# Substitutions in a minibinder against archaeal MoaE

The target was the molybdenum cofactor biosynthesis protein MoaE from Archaea: MIALRRTRIDVEAVLDTVRRQDAGAVAVFLGTVRADPGVRALDYEVFGPMARAKLREVADAARARFGVLAMSIVHRLGHVPLGEDAVVIACSAPHRAAAFEACAWTMDEVKRIVPIWKSELPPSPAKARARKRRKDRAGPRRPRASPPRRG

The starting design was a 91-residue minibinder: SEKKEKLKANIQKVIEDLKELKAVAQEDDEEKKAEILAKLKNVVQDEIEDLEDRQEVHAIVKQGLKNTGGNYNKKDIQKAIEELKELKAEQ

Predicted starting complex, target first:
């Protein structure tokens, strides 16, 4: 499953897409929104038409590189509240080493080549407005006067 | 300062990536545009450490990339480049 969702990701449903009778392992990575100072949520958006195709490219490369049996990548778009999942990567393999390695590698590649952008919320409108008001009141800076004398 | 020099260098990288995008903005090579957008994203999101600086740079870039259904307006990109040059000079 390669998907972009604007709603909460159903993690169990994603795991079910990779379960196989010939798989001895399923590995999952959940990218969650953490409580950083000044950040209450993240907003995710896609630029251009290639995000889904790039996700599929990463998944295909992971299958070829690590020999995983199935791979799913689901990325959430839009507003993602604190503690909710922004991305779920699930993969299955005959044994656990390949599953864990593929899962970790896949997240690194998604971050590297997929044009899904995040921005921190709130955008700090109070701080931005205060900063802009100070610049507007200060006006253009005048050229510096003669250097002060050193005594 | 070391922090101001890092920010200036990162703003310059963003300017260079936007110039690259502008050069191909009206071409039919969606793969090339996606590569540039991913590179640009990584500078803005991963290399600009200060939250307020990151938000400010991101807002300028987003205005240059309006209606990003794969058709980028060269004038909007150029305006973002000019705003980033001003921001860089303020550091």
């Amino acid at each position: 499953m390669i998907a972009l969702r604007r709603t909460r990701i159903d993690v169990e449903a994603v795991l079910d897409t990779v379960r196989r009778q010939d798989a001895g392992a399923v590995a999952v990575f959940l990218g969650t929104v953490r409580a950083d100072p000044g950040v209450r949520a993240l907003d995710y958006e896609v630029f251009g038409p290639m995000a889904r195709a790039k996700l599929r490219e990463v998944a295909d490369a992971a299958r070829a590189r690590f020999g995983v049996l199935a791979m799913s990548i689901v990325h959430r778009l839009g507003h993602v509240p604190l503690g909710e999942d922004a991305v779920v990567i699930a993969c299955s393999a005959p044994h656990r080493a390949a599953a864990f390695e593929a899962c970790a590698w896949t997240m690194d590649e998604v971050k590297r080549i997929v044009p899904i952008w995040k921005s921190e919320l709130p955008p700090s409108p109070a701080k931005a407005r205060a900063r802009k008001r100070r610049k507007d009141r200060a006006g253009p800076r005048r050229p510096r006067a003669s250097p002060p004398r050193r005594g | 300062s070391e922090k101001k020099e890092k920010l200036k260098a990162n703003i310059q990288k963003v300017i260079e990536d936007l110039k690259e995008l502008k050069a191909v903005a009206q071409e039919d090579d969606e793969e090339k545009k996606a590569e540039i957008l991913a590179k640009l994203k990584n500078v803005v999101q991963d290399e600009i450490e200060d939250l307020e600086d990151r938000q400010e740079v991101h807002a300028i870039v987003k205005q240059g990339l309006k209606n990003t259904g794969g058709n980028y307006n060269k004038k909007d990109i150029q305006k973002a480049i000019e705003e980033l040059k001003e921001l860089k000079a303020e550091q």

The site centred on the target's strand from W117 to L121, the helix and loop leading into it (K111 to I116), and a neighbouring stretch that included E45, F47 and M50. The binder's second and third helices lay across this surface, mixing nonpolar packing with hydrogen bonds and salt bridges.

All structures and outcomes here were computed, with each effect inferred by comparing modelled interfaces, and none was measured.

## Trial 1: Q45D

Relative to the starting design, Q45D strengthened the predicted interaction. In the binder's second helix, Q45 had packed against target W117 and K118 and hydrogen-bonded to the K118 backbone. The shorter aspartate kept only the K118 packing, but binder K41 gained contact with target P115 and I116, and binder N42 bonded to the target's K111 backbone. The benefit may have come from these neighbours settling closer. Q45D was carried forward.

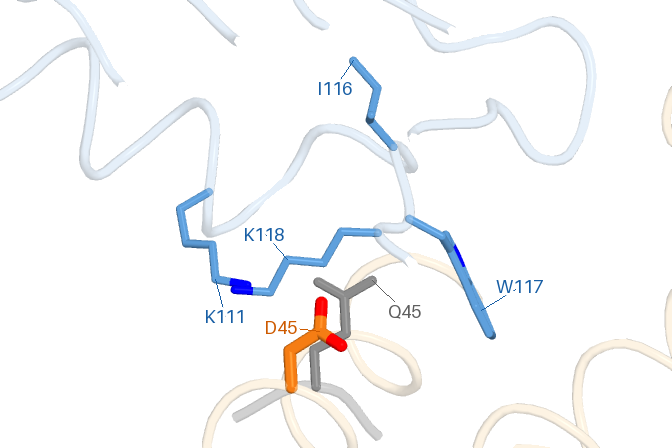
Q45D is shown near target K111, I116, W117 and K118, with the old side chain gray, the new one orange and target residues blue. Here and below, any dashes link polar atoms that lie close in one sampled model; some don't hold up in repeat predictions, and the text doesn't count them.

## Trial 2: E86Y

Predicted binding worsened with E86Y. Neither side chain at this position in the fourth helix made steady contact with the target. Binder Q55 and H58 lost hydrogen bonds to the target backbone, for no evident local reason. E86 was retained.

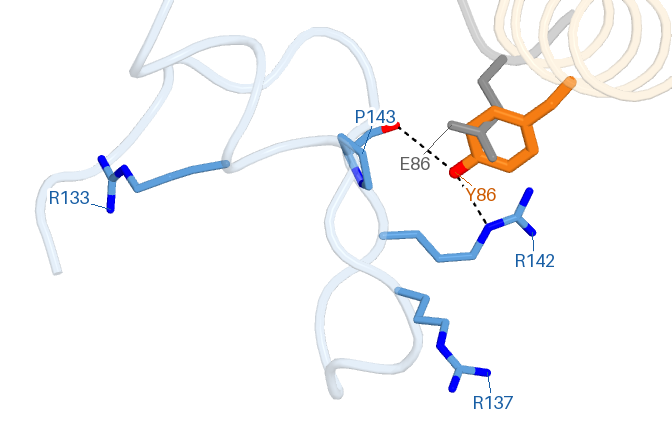
E86Y is shown with target R133, R137, R142 and P143.

## Trial 3: E52A

The binder carrying E52A was predicted to underperform the best design so far. The glutamate, in the third helix, had only grazed target S124 and A126, and alanine made no steady contact. Binder H58 also lost its bond to target K118. Removing an acid near the target's basic tail may have mattered, although such faint contacts explained little. E52 stayed.

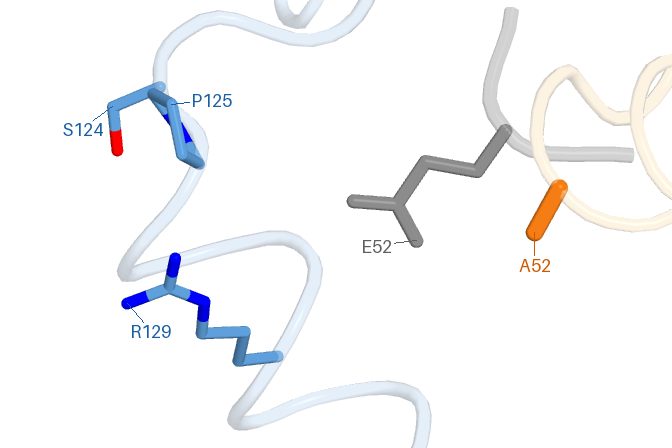
E52A is shown with target S124, P125 and R129.

## Trial 4: Y72F

With Y72F installed, the design was modelled as an inferior binder. This loop tyrosine had brushed target F47 and G48, whereas phenylalanine had no steady contact. The binder shifted, separating its K41 from target P115 and breaking its Q55 bond to target P122. The hydroxyl may have helped position the loop, and Y72 was kept.

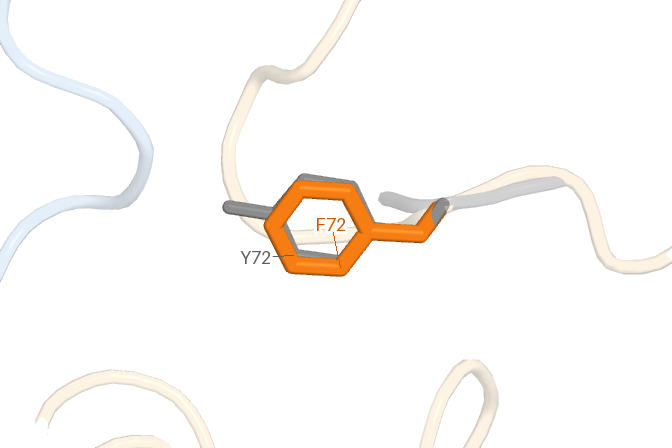
Y72F is shown with the old binder overlaid on the new pose and no target residue near enough to draw.

## Trial 5: E30Q + A38V + H58N

Together, E30Q + A38V + H58N made the predicted interaction stronger. In the second helix, Q30 packed against target P49 and M50 as the glutamate had. A38 had touched only target I113, while the larger valine also reached V114 and P115, a nonpolar patch suited to its branched side chain.

In the third helix, H58 had packed on target W117 and S119 and bonded to the K118 backbone. Asparagine instead hydrogen-bonded to W117. As the pose changed, binder K62 gained contacts with target D43, W117 and S119, while binder K41, N42 and D45 lost some of theirs. No single substitution could be credited, and all three were carried forward.

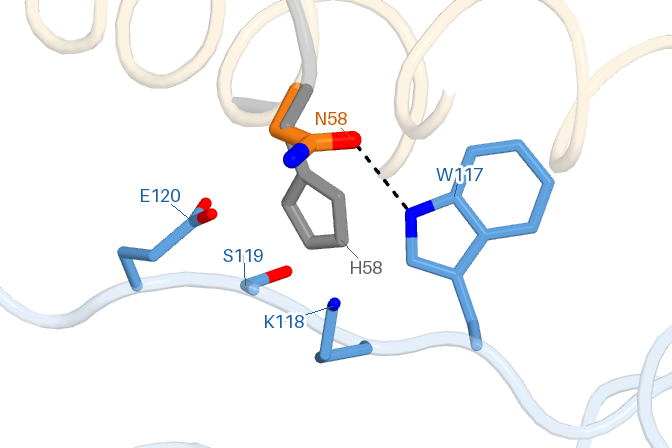
H58N is shown with target W117, K118, S119 and E120, the old binder overlaid on the new pose.

## Trial 6: E49D

Predicted binding held with E49D. Neither acid at this loop position steadily touched the target. The binder moved and its T68 bonded to the target's G48 backbone, without a net benefit. The substitution was not adopted.

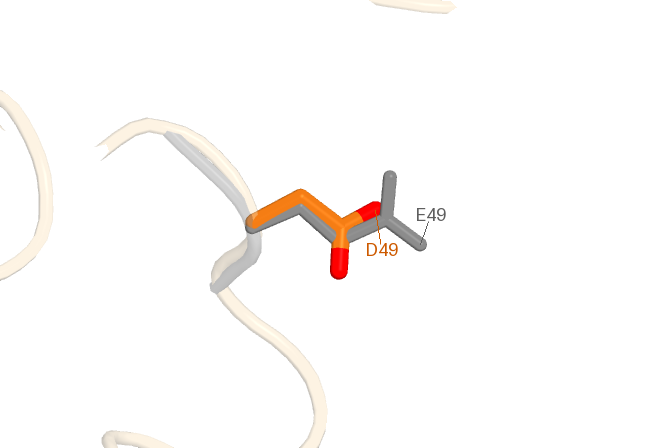
E49D is shown with the old binder superimposed on the new pose and no target residue within drawing range.

## Trial 7: A34R + L37I + E52D

The design with A34R + L37I + E52D fell far below the best design so far in predicted binding. In the second helix, A34 had rested against target M50. Arginine also reached K54 and P115 and bonded to the I113 backbone, but it placed a positive charge beside that target lysine. I37 kept leucine's contact with target F47 but lost P115. D52 preserved the salt bridge that E52 made with target R131 in this background, without its packing.

The pose shifted, and binder V38 and Q55 lost contacts. Crowding and repulsion at position 34 were plausible causes, though neither was isolated. All three substitutions were dropped.

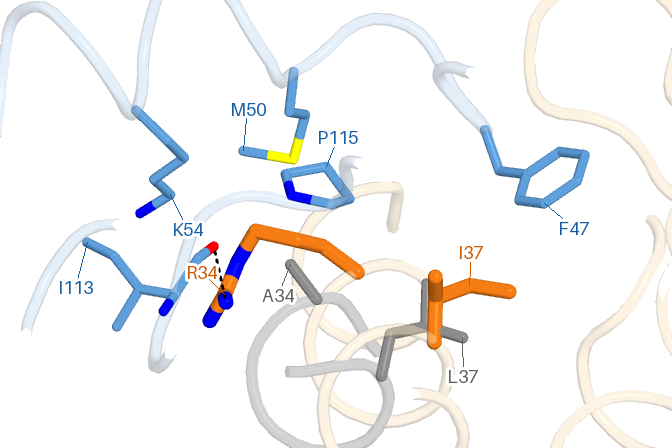
A34R and L37I are shown with target F47, M50, K54, I113 and P115.

## Trial 8: L65Y

With L65Y, the design was expected to be a poorer binder. Tyrosine packed against target F47 and W117, just as this third-helix leucine had. However, the binder shifted, its K62 lost target D43 and W117, and its R54 lost packing on target E120. The rigid ring was probably too bulky for the space. L65 remained.

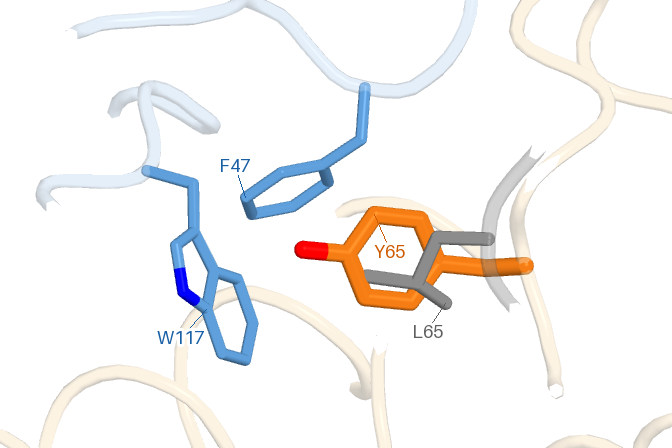
L65Y is shown with target F47 and W117.

## Trial 9: L51N

L51N made the predicted interaction neither stronger nor weaker. In the third helix, leucine's packing on target G38, V39 and E120 gave way to a hydrogen bond with the P37 backbone. In the altered pose, binder N58 gained target S119, while binder Q55 and Y72 lost backbone bonds. These exchanges apparently balanced, and L51 was kept.

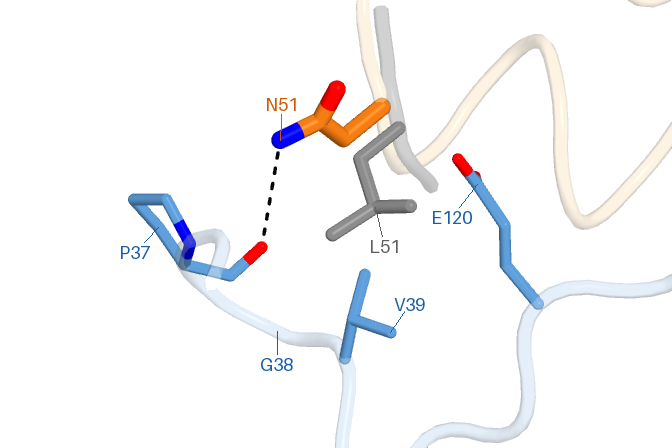
L51N is shown with target P37, G38, V39 and E120.

## Trial 10: G70S

Modelled binding was essentially unchanged by G70S. The loop glycine had skimmed target G48 and P49, and serine skimmed only P49. The pose moved and binder T68 bonded to the target's G48 backbone, again without a gain. G70 stayed.

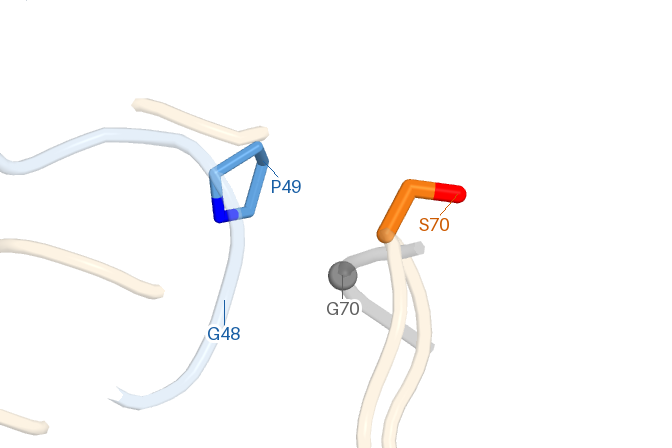
G70S is shown with target G48 and P49.

## Trial 11: L37E

The binder carrying L37E matched the best design so far in predicted binding. Leucine had packed against target F47 and P115, and glutamate touched P115 and W117 in a shifted pose. Binder K41 came near the like charge of target K111, and binder Y72 lost a backbone bond. Glutamate's methylene groups may have supplied enough packing here. It was not adopted.

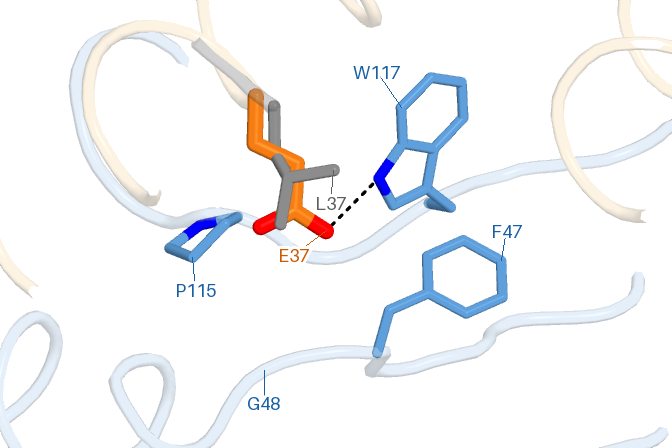
L37E is shown with target F47, G48, P115 and W117.

## Trial 12: E31D + L51M + L65M

With E31D + L51M + L65M installed, the design was modelled as an equivalent binder. D31, in the second helix, kept the salt bridge to target K54 and remained near the like-charged E57. M51 retained target G38 and E120 but lost V39, and M65 still packed on target F47 and W117. Binder R54 and K62 lost some packing. The conserved charge and nonpolar character probably explained the tolerance. None was carried forward.

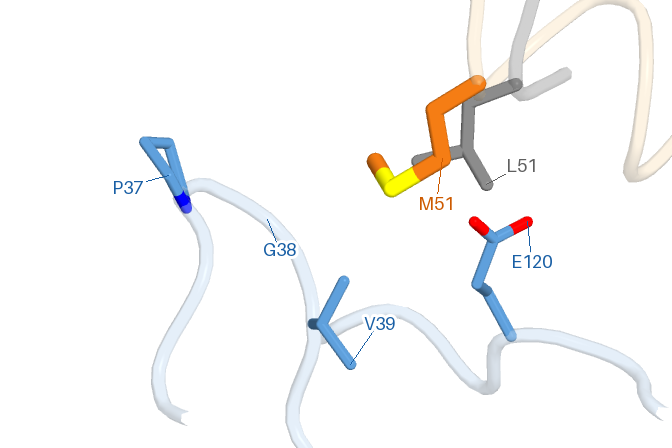
L51M is shown with target P37, G38, V39 and E120.

## Trial 13: L40E + D46S + L65A

L40E + D46S + L65A made the predicted interaction far weaker. In the second helix, L40 had packed on target W117 and D46 had formed a salt bridge with target K111. Binder L65 had covered target F47 and W117. None of the replacements made steady contact, and the binder shifted. Uncovering the aromatic rings and removing a charge pair could each have hurt, but their shares were unknown. The set was discarded.

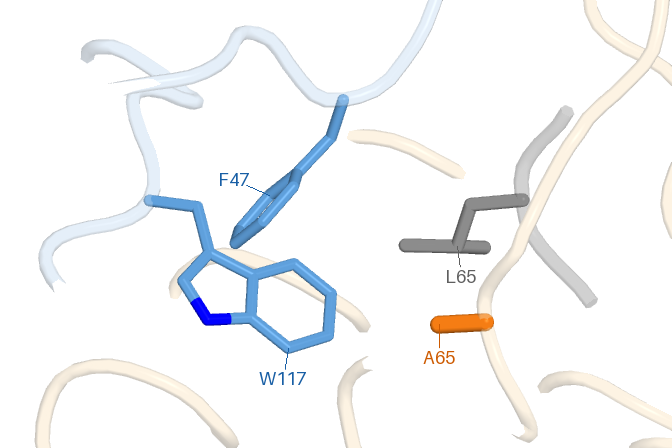
L65A is shown with target F47 and W117.

## Trial 14: N67Q

Predicted binding improved with N67Q. The loop asparagine had only just reached target F47 and G48, whereas glutamine packed against both. Its extra methylene probably closed the gap while preserving the polar amide. This apparently outweighed the lost contacts of binder L37 with target F47 and binder K62 with target D43. N67Q was carried forward.

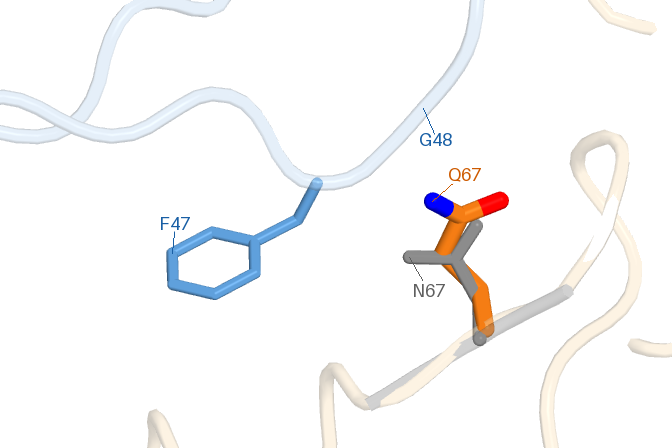
N67Q is shown with target F47 and G48, the old binder overlaid on the new pose.

## Trial 15: E56R

The binder carrying E56R was predicted to equal the best design so far. Neither side chain at this third-helix position had a steady target partner, which may explain why charge reversal was tolerated. New contacts from binder A34, L37 and Q55 brought no net gain, and E56 was retained.

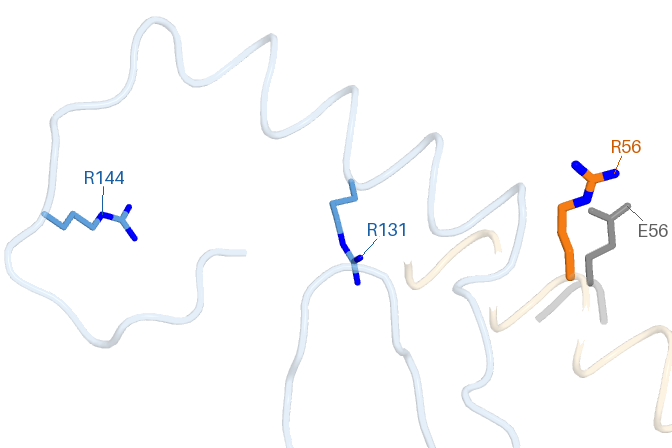
E56R is shown with target R131 and R144.

## Trial 16: E90D

With E90D, the design was expected to be a comparable binder. This position at the end of the fourth helix lay outside the interface with either acid. E90 was kept.

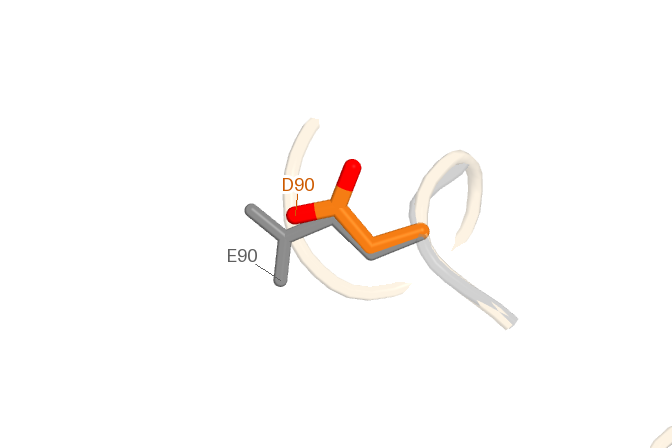
E90D is shown with the old binder laid over the new pose and no target residue close enough to appear.

## Trial 17: L40D

Relative to the best design so far, L40D greatly weakened the predicted interaction. Aspartate still touched target W117, but it replaced leucine's hydrocarbon surface with a charge that is costly to shield from water. Binder Q67 lost target F47 and G48, and binder L37 exchanged target P115 for F47, while Q55 gained contacts. Consistent with the earlier set containing L40E, this suggested that position 40 needed a nonpolar side chain. L40 was retained.

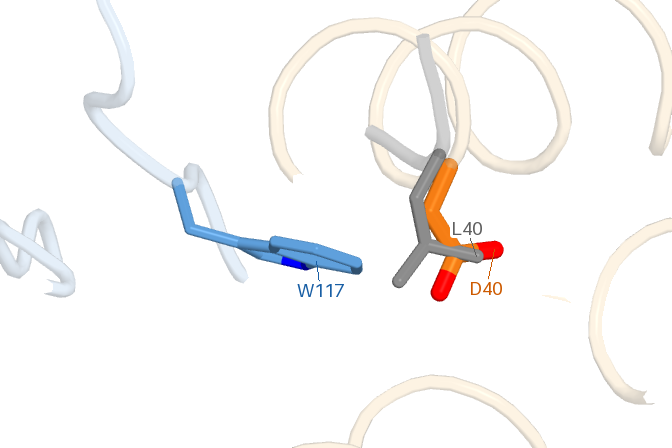
L40D is shown with target W117.

## The final design

The best design overall came from trial 14 and carried E30Q + A38V + Q45D + H58N + N67Q. Its interface was modelled with confidence, and it was predicted to bind far better than the starting design.

Its sequence was: SEKKEKLKANIQKVIEDLKELKAVAQEDDQEKKAEILVKLKNVVDDEIEDLEDRQEVNAIVKQGLKQTGGNYNKKDIQKAIEELKELKAEQ

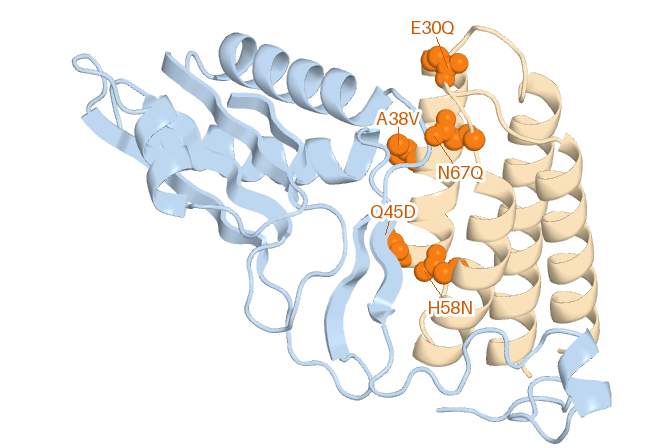
The whole final complex is shown with the target pale blue, the binder pale orange and side chains that differ from the start as orange spheres.

## What this target wants from a binder

The predictions favored nonpolar cover for target W117 and F47, supplied by binder L40, V61 and L65. Leucine suited position 40, and position 65 suited a medium-sized, flexible side chain, with methionine tolerated in combination. In the binder's loop, the models preferred glutamine at 67 and tyrosine at 72, both against target F47.

Around this core, the favored design placed V38 on target I113 to P115 and N58 in hydrogen bonds with target W117 and K118. Both arrived with Q30, so their separate value was unresolved. Binder E31, D46, R54 and K62 formed salt bridges with target K54, K111, E120 and E45, respectively. Aspartate was preferred to glutamine at binder position 45, while positions 37 and 51 each tolerated a polar replacement.

The predictions argued against an acid at binder position 40, tyrosine at 65, phenylalanine at 72, alanine at 52 and, for unclear reasons, tyrosine at 86. They also disfavored the combinations that put arginine at 34 beside target K54 or stripped away the contacts of positions 40, 46 and 65 together.